# Binding a charged and hydrophobic surface on an archease domain

A surface that mixes charged and nonpolar side chains poses a chemical problem: a binder must cover the nonpolar groups without stripping water from charges that it cannot pair. The site studied here, on an archease domain-containing protein from a Poribacteria bacterium, presented lysines, arginines and glutamates alongside methionine, phenylalanine, leucine and isoleucine. None of the binders was made or assayed, and all structures and binding outcomes were computed.

Target sequence: MMDKLILNRKKFRLTRDHAFEGIRKDGGGCPLALALREFFFCDMNLEDDANLDDLEINVDFKTVSVEYFAINEDSDTWTIEFVLDEVVTDFIHDFDDELIAPKEFMGRTVRIELLEDQSYKLSFLEIVY

Starting minibinder, 63 residues: SNEKKEKIIEKVNKLIKEYKEQGPISDDSAYNILEEVVDNIDEDDDELIVFAPEIWRIILDAQ

A model of the two together, with the target as the first chain:
Amino acid sequence: MMDKLILNRKKFRLTRDHAFEGIRKDGGGCPLALALREFFFCDMNLEDDANLDDLEINVDFKTVSVEYFAINEDSDTWTIEFVLDEVVTDFIHDFDDELIAPKEFMGRTVRIELLEDQSYKLSFLEIVY
Amino acid sequence: SNEKKEKIIEKVNKLIKEYKEQGPISDDSAYNILEEVVDNIDEDDDELIVFAPEIWRIILDAQ
């Protein structure tokens, strides 16, 4: 079982592969979904006991769900839901509608924030001046 | 800080010059320059992390 504080303040970058392999209008294959899959597989150390097919990721209307389906009896199945910041939601919507090119995702970093109500929020890391 | 951003720009320009010694910068080279620069940014330095899209523009303009 994952401690909720483990994800707080974690960050992941949208790479060239995420941007150009991302599939429009596909909640499991959009650039954000691909980046989340890599984050959980690599940064959360799922590589040892899981394969990528055990993670089901779905980006859908202001939310993202990440489900891990344990194959063996020694591991737990879990689900994590994220609320998307409005800027991220708009960006994905514009990508799906072909209003922005894949390269617009490059160089961007997504941050995970654990809110006071114990929900997770995803936002682009931006300087507030 | 502005000093750190200036050092990053110097590195970007140095890489651009090095890649141009082999000919015009290809799309693959542009992507490689971006990733080499942003991979060395301190992951705790939010000011530099948000600078990455501007680095990308510099590389594209040199292409």

The binder met the target mainly through helix 2, helix 3 and the loop between them. Each variant carried one substitution in the incumbent, the best design up to that point, and was compared with it.

## The connecting loop and nearby acidic residues

Glu43Gln altered a binder loop residue whose backbone hydrogen-bonded to target Lys11. Upon this substitution, the complex was predicted to form about as readily, and the incumbent stayed. Gln43 kept the bond, suggesting that the charge was dispensable here.

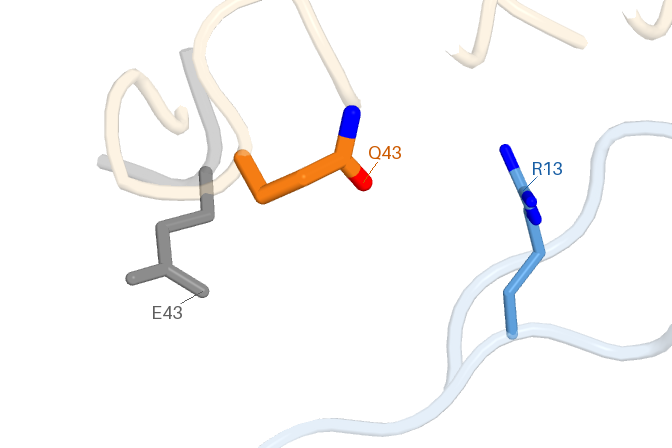
Glu43Gln near target Arg13, with the old side chain in gray, the new one in orange and target residues in blue. Only one of the repeated predictions is pictured each time, with dashes for its possible hydrogen bonds; only those that persist from model to model count as bonds in the text.

Glu43Leu put a nonpolar side chain at the same Lys11-bonded position. The binder with Leu43 was predicted to underperform the incumbent and was dropped. No reliable bound arrangement emerged, but leucine may have been ill suited to a loop rich in polar residues.

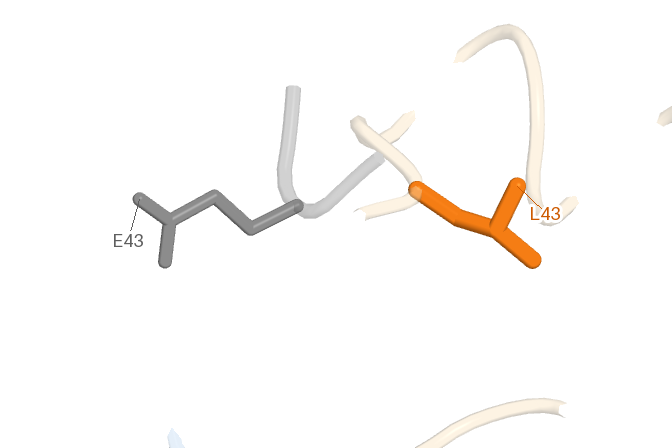
Glu43Leu, with no target residue near enough to draw.

Asp46Gln changed a helix 3 residue that formed a salt bridge with target Lys11. With Gln46 present, the binder's hold was expected to loosen, so the aspartate stayed. The variant could not be placed on the target with confidence. A neutral amide cannot form a salt bridge, which plausibly explained the loss.

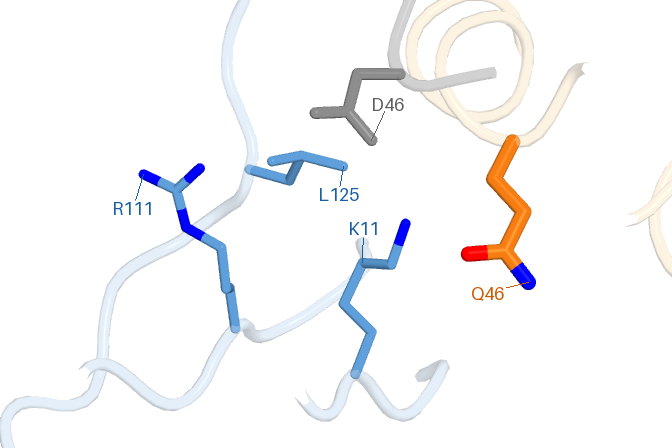
Asp46Gln laid onto the earlier design's pose, with target Lys11, Arg111 and Leu125.

Glu43Gly removed the side chain from the loop residue bonded to target Lys11. Following this substitution, the complex showed impaired predicted binding, and the variant was discarded. Its placement was uncertain, and glycine may have made the loop too flexible. Together, the variants at position 43 suggested a preference for a polar side chain, charged or not.

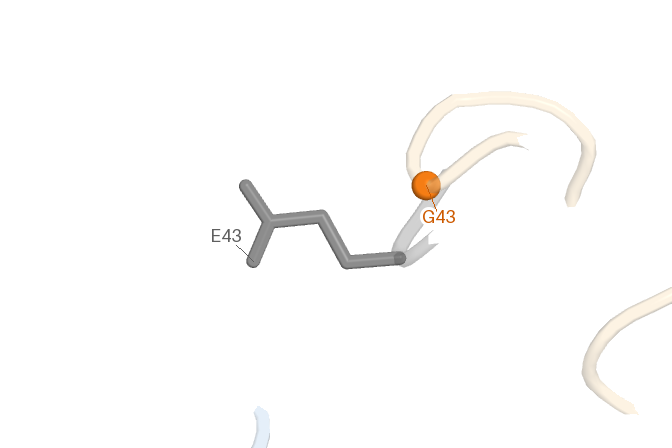
Glu43Gly, with no target residue within drawing range.

Glu35Met replaced a helix 2 residue that only grazed target Arg16. Against the target, this variant was predicted to perform worse than the incumbent, and it was set aside. It yielded no dependable model of the complex. Attraction between glutamate and arginine may have mattered even without close contact.

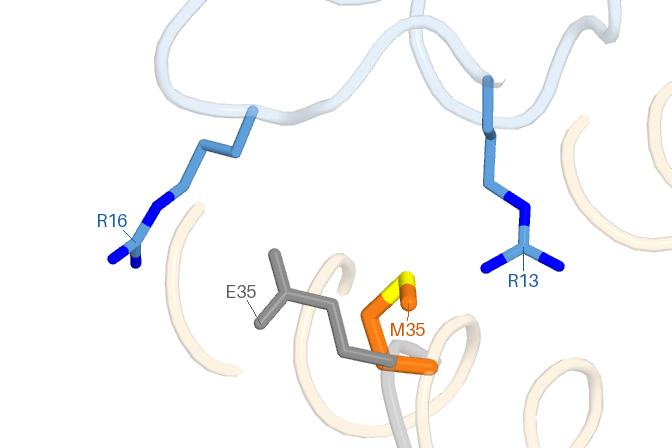
Glu35Met with target Arg13 and Arg16.

## Along helix 3

Ile49Leu changed a binder residue that rested against target Thr109 and Leu125. It was predicted to enhance affinity, and the variant became the incumbent. Leu49 retained only the contact with Leu125, so the contacts did not explain the gain. Leucine generally suits helices better than the β-branched isoleucine, which may have helped.

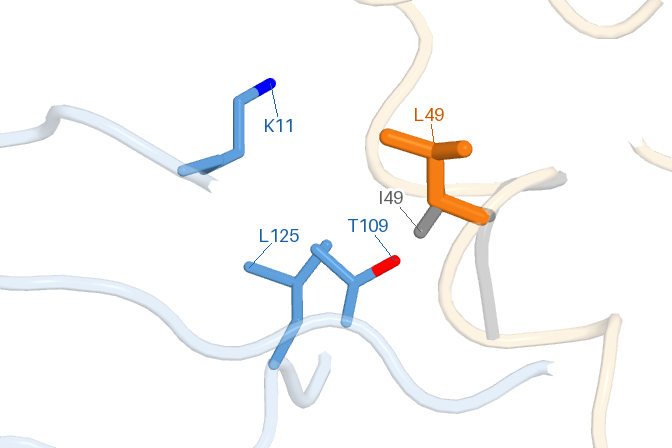
Ile49Leu with target Lys11, Thr109 and Leu125.

Glu54Asp shortened a binder side chain that had no persistent contact with the target. Upon this substitution, the complex was predicted to form more readily, and Asp54 was carried forward with Leu49. The aspartate made no lasting contact either, leaving the improvement unexplained.

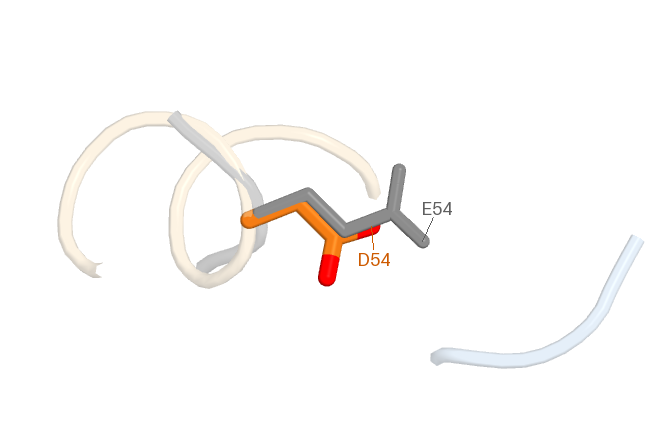
Glu54Asp, with no target residue close enough to show.

## Helix 2 and its surroundings

Val38Glu introduced a charge where the binder's valine lay against target Arg13. The binder with Glu38 was predicted to underperform the incumbent and was not kept. Glu38 still lay against Arg13 and formed a salt bridge with it, while binder Glu47 and Pro53 gained contacts with target Ile127 and Gly107, respectively. However, binder Asp39 lost its own bridge to Arg13, Asn32 its hydrogen bond to target Arg16, and Leu34 its contact with target Met106. The new charge apparently competed for an arginine that already had a partner.

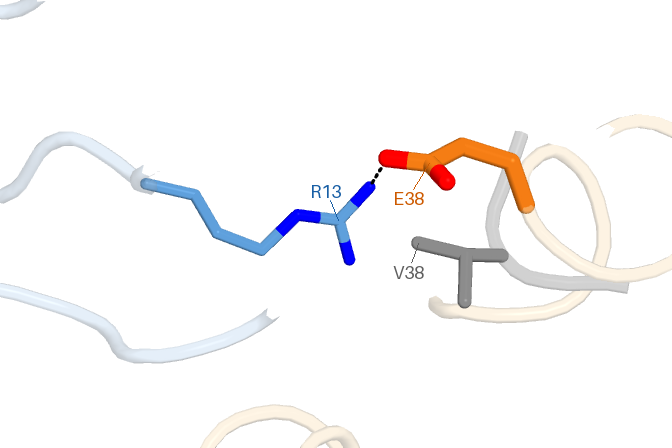
Val38Glu with target Arg13, showing the old binder laid onto the new pose.

Tyr31Leu replaced the binder ring that lay against target Arg16, Phe20 and Met106. With leucine there, the hold was expected to loosen, and Tyr31 stayed. Leu31 touched the same residues, so a simple loss of partners was not the cause. A flat aromatic ring probably covered them better and could interact more favorably with the arginine's positive charge.

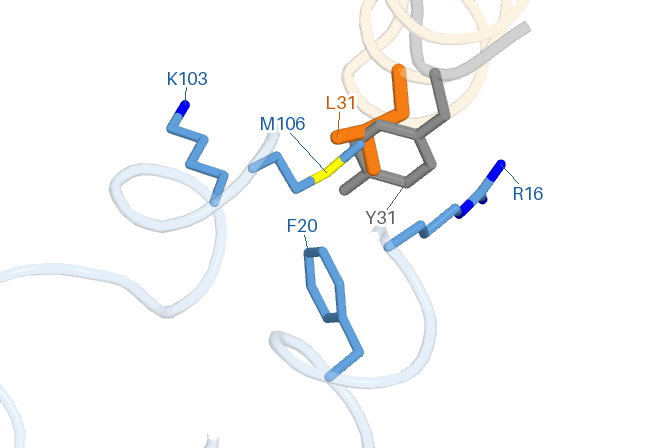
Tyr31Leu with target Arg16, Phe20, Lys103 and Met106.

Glu47Arg reversed the charge of a residue in neighboring helix 3 that made no regular target contact. Following the reversal, the complex showed impaired predicted binding, and the incumbent stood. Arg47 merely brushed target Ile127. That contact explained little, although added positive charge may have been unwelcome near a site rich in lysine and arginine.

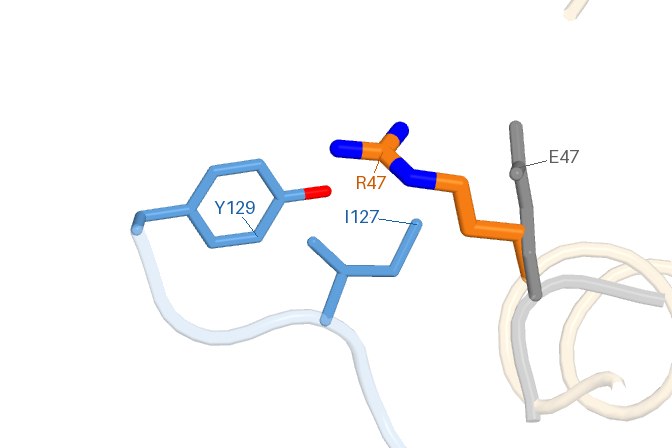
Glu47Arg with target Ile127 and Tyr129.

Val38Gln placed a neutral amide at the position lying against target Arg13. This variant was predicted to perform on par with the incumbent, which kept its valine. Gln38 preserved the contact, and binder Pro53 gained one with target Gly107. Since glutamine and glutamate are similar in size, the earlier penalty probably came from charge.

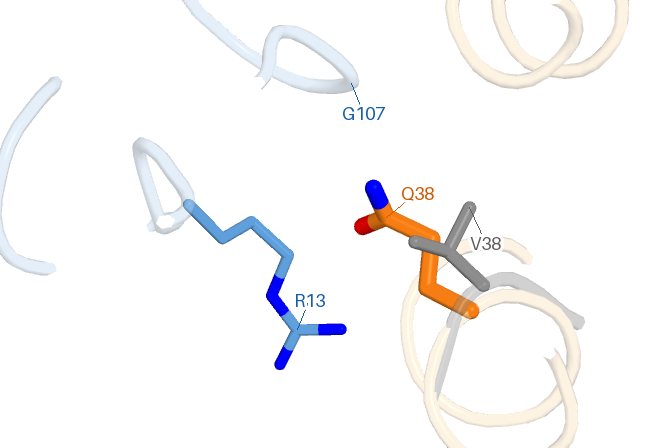
Val38Gln with target Arg13 and Gly107.

Leu34Lys changed the binder leucine that nestled against target Met106. It was predicted to reduce affinity sharply and was rejected. No trustworthy bound structure resulted. The likely cost was that of burying a charged amine against a nonpolar side chain.

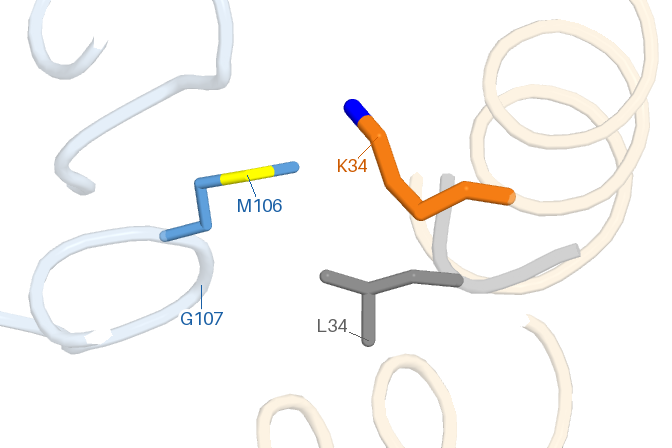
Leu34Lys with target Met106 and Gly107.

Tyr31Thr put a small polar residue in place of the ring touching target Arg16, Phe20 and Met106. Upon this substitution, the complex was predicted to form less readily, so tyrosine was retained. Thr31 stayed against Arg16 and Met106 and hydrogen-bonded to Arg16, while binder Glu35 gained a bond to that arginine's backbone. The contact with Phe20 was gone, however. As with leucine, a smaller side chain seemed unable to replace the broad aromatic surface.

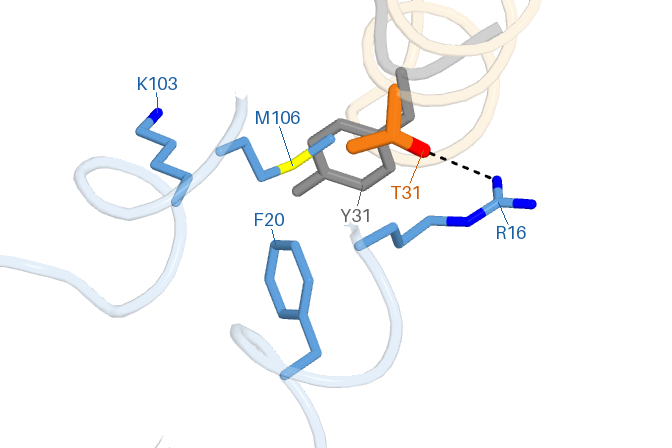
Tyr31Thr with target Arg16, Phe20, Lys103 and Met106.

## Positions facing Leu125 and Arg13

Val50Ala trimmed a helix 3 side chain that contacted target Leu125, Glu126 and Ile127. The binder with Ala50 was predicted to outbind the incumbent by a wide margin and took its place. Ala50 touched only Leu125 and Glu126, but its neighbors gained contacts: Leu49 with target Thr109, Phe51 with target Ile127, and Asp54, through a hydrogen bond, with target Tyr129. The smaller side chain probably let the whole helix settle more closely.

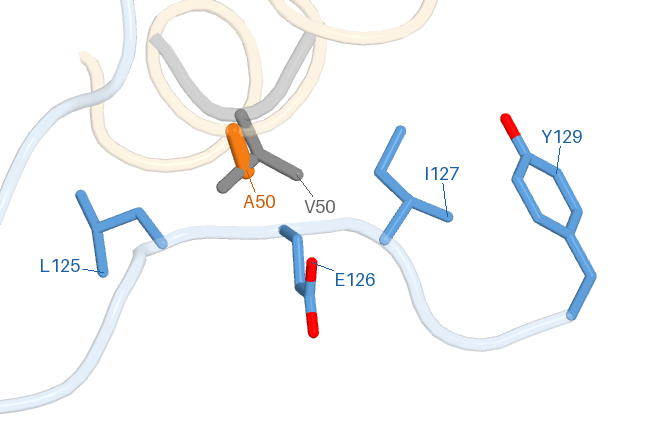
Val50Ala with target Leu125, Glu126, Ile127 and Tyr129.

Asp39Leu replaced the helix 2 residue that formed a salt bridge with target Arg13. With Leu39 present, the hold was expected to loosen, and Asp39 stayed. The leucine hardly reached Arg13, and so slight a contact presumably could not make up for the lost ion pair.

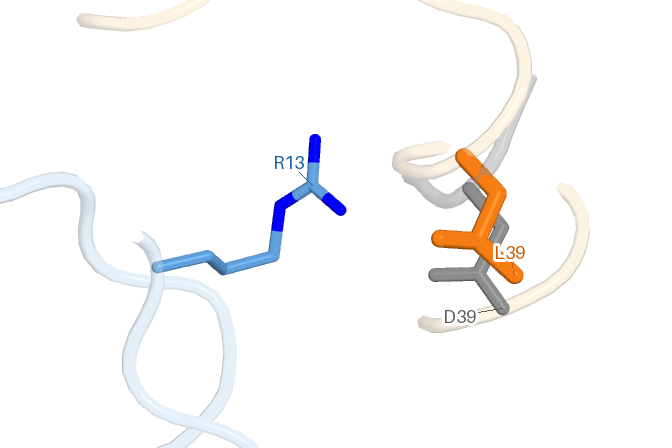
Asp39Leu with target Arg13.

Ala50Asp placed a carboxylate where the binder's alanine met target Leu125 and Glu126. Following this substitution, the complex showed greatly impaired predicted binding, and Ala50 was kept. The binder shifted on the target, with Asp50 touching Leu125 and forming a salt bridge with Lys11. Binder Asp27 and Asp28 paired with target Lys103 and Arg16, respectively, and Tyr31 hydrogen-bonded to target Arg13. Meanwhile, Tyr31 left target Phe20, Leu34 left Met106, and Glu35 lost the salt bridge it had by then formed with Arg16. A negative charge probably fitted poorly beside Leu125 and Glu126, and the new polar contacts did not repay the disruption.

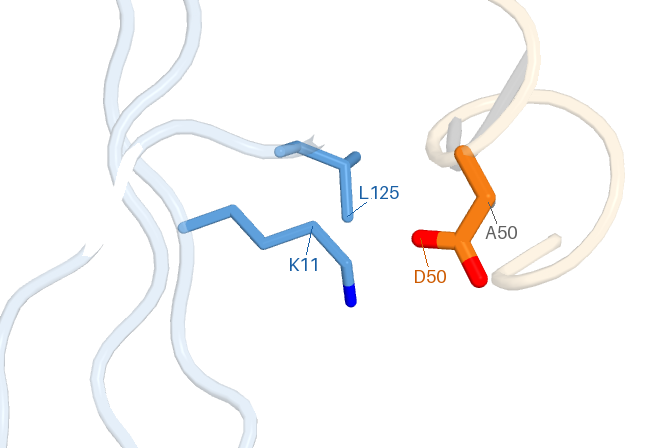
Ala50Asp with target Lys11 and Leu125, showing the old binder laid onto the new pose.

## Helix 1 and the start of helix 2

Lys5Arg changed a helix 1 residue that lightly touched target Ile127. The variant was predicted to perform on par with the incumbent and was not adopted. Arg5 lay more fully against Ile127, binder Asp28 formed a salt bridge with target Arg16, and Tyr31 reached target Lys103. These additions apparently brought little net benefit.

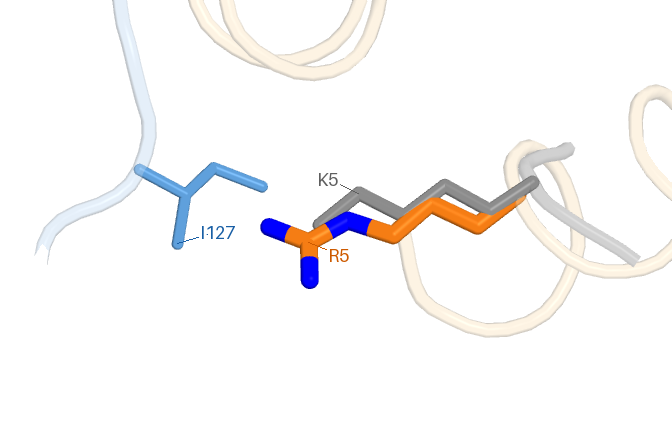
Lys5Arg with target Ile127.

Asp28Thr removed a charge from a binder residue that skimmed target Arg16. It was predicted to be roughly affinity-neutral, leaving the incumbent in place. Thr28 made similarly faint contact, suggesting that this position contributed little.

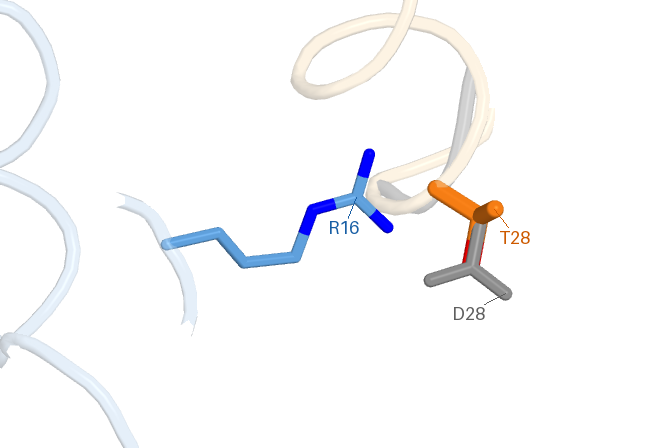
Asp28Thr with target Arg16.

## What this target wants from a binder

The best design carried Ile49Leu, Val50Ala and Glu54Asp, all in helix 3. It was predicted to bind far better than the starting design, and its interface was modelled with confidence.

Final sequence: SNEKKEKIIEKVNKLIKEYKEQGPISDDSAYNILEEVVDNIDEDDDELLAFAPDIWRIILDAQ

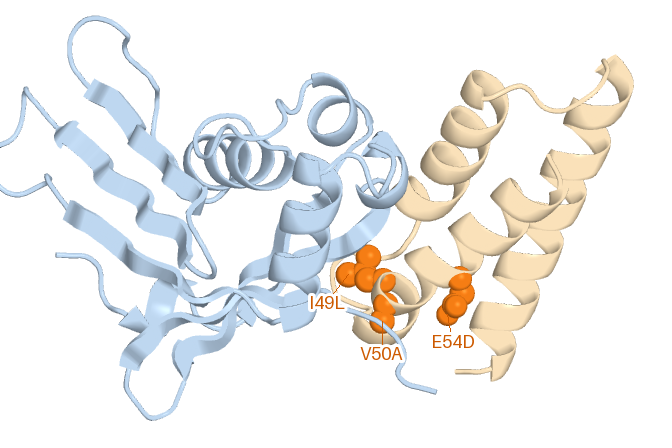
The final complex, with the target in pale blue, the binder in pale orange and the side chains that differ from the start as orange spheres.

On helix 2, the predictions favored an aromatic ring at binder position 31, over target Arg16, Phe20 and Met106, and a nonpolar side chain at 34, against Met106. They favored the binder's acidic residues opposite the target's basic ones: Glu35 at Arg16, Asp39 at Arg13 and Asp46 at Lys11. Binder position 38 accepted uncharged valine or glutamine, and loop position 43 accepted polar glutamate or glutamine.

On helix 3, they favored leucine at 49 and a small, uncharged residue at 50, both against target Leu125, with aspartate at 54. In the final model, binder Phe51 met target Ile127 and Asp54 bonded to Tyr129. Further along, binder Pro53 touched target Arg108, Trp56 and Leu60 engaged Lys103, and Arg57 paired with Glu104, although these binder positions were never varied.

The predictions weighed most heavily against lysine at binder position 34 and aspartate at 50, both charges at nonpolar contacts. They also disfavored a competing carboxylate at 38, arginine at 47, leucine or glycine at 43, a smaller side chain at 31, and removal of the acids at 35, 39 and 46. Overall, they favored a close-fitting helix 3 with the existing charge pairs intact, rather than extra polar contacts gained at the expense of nonpolar packing.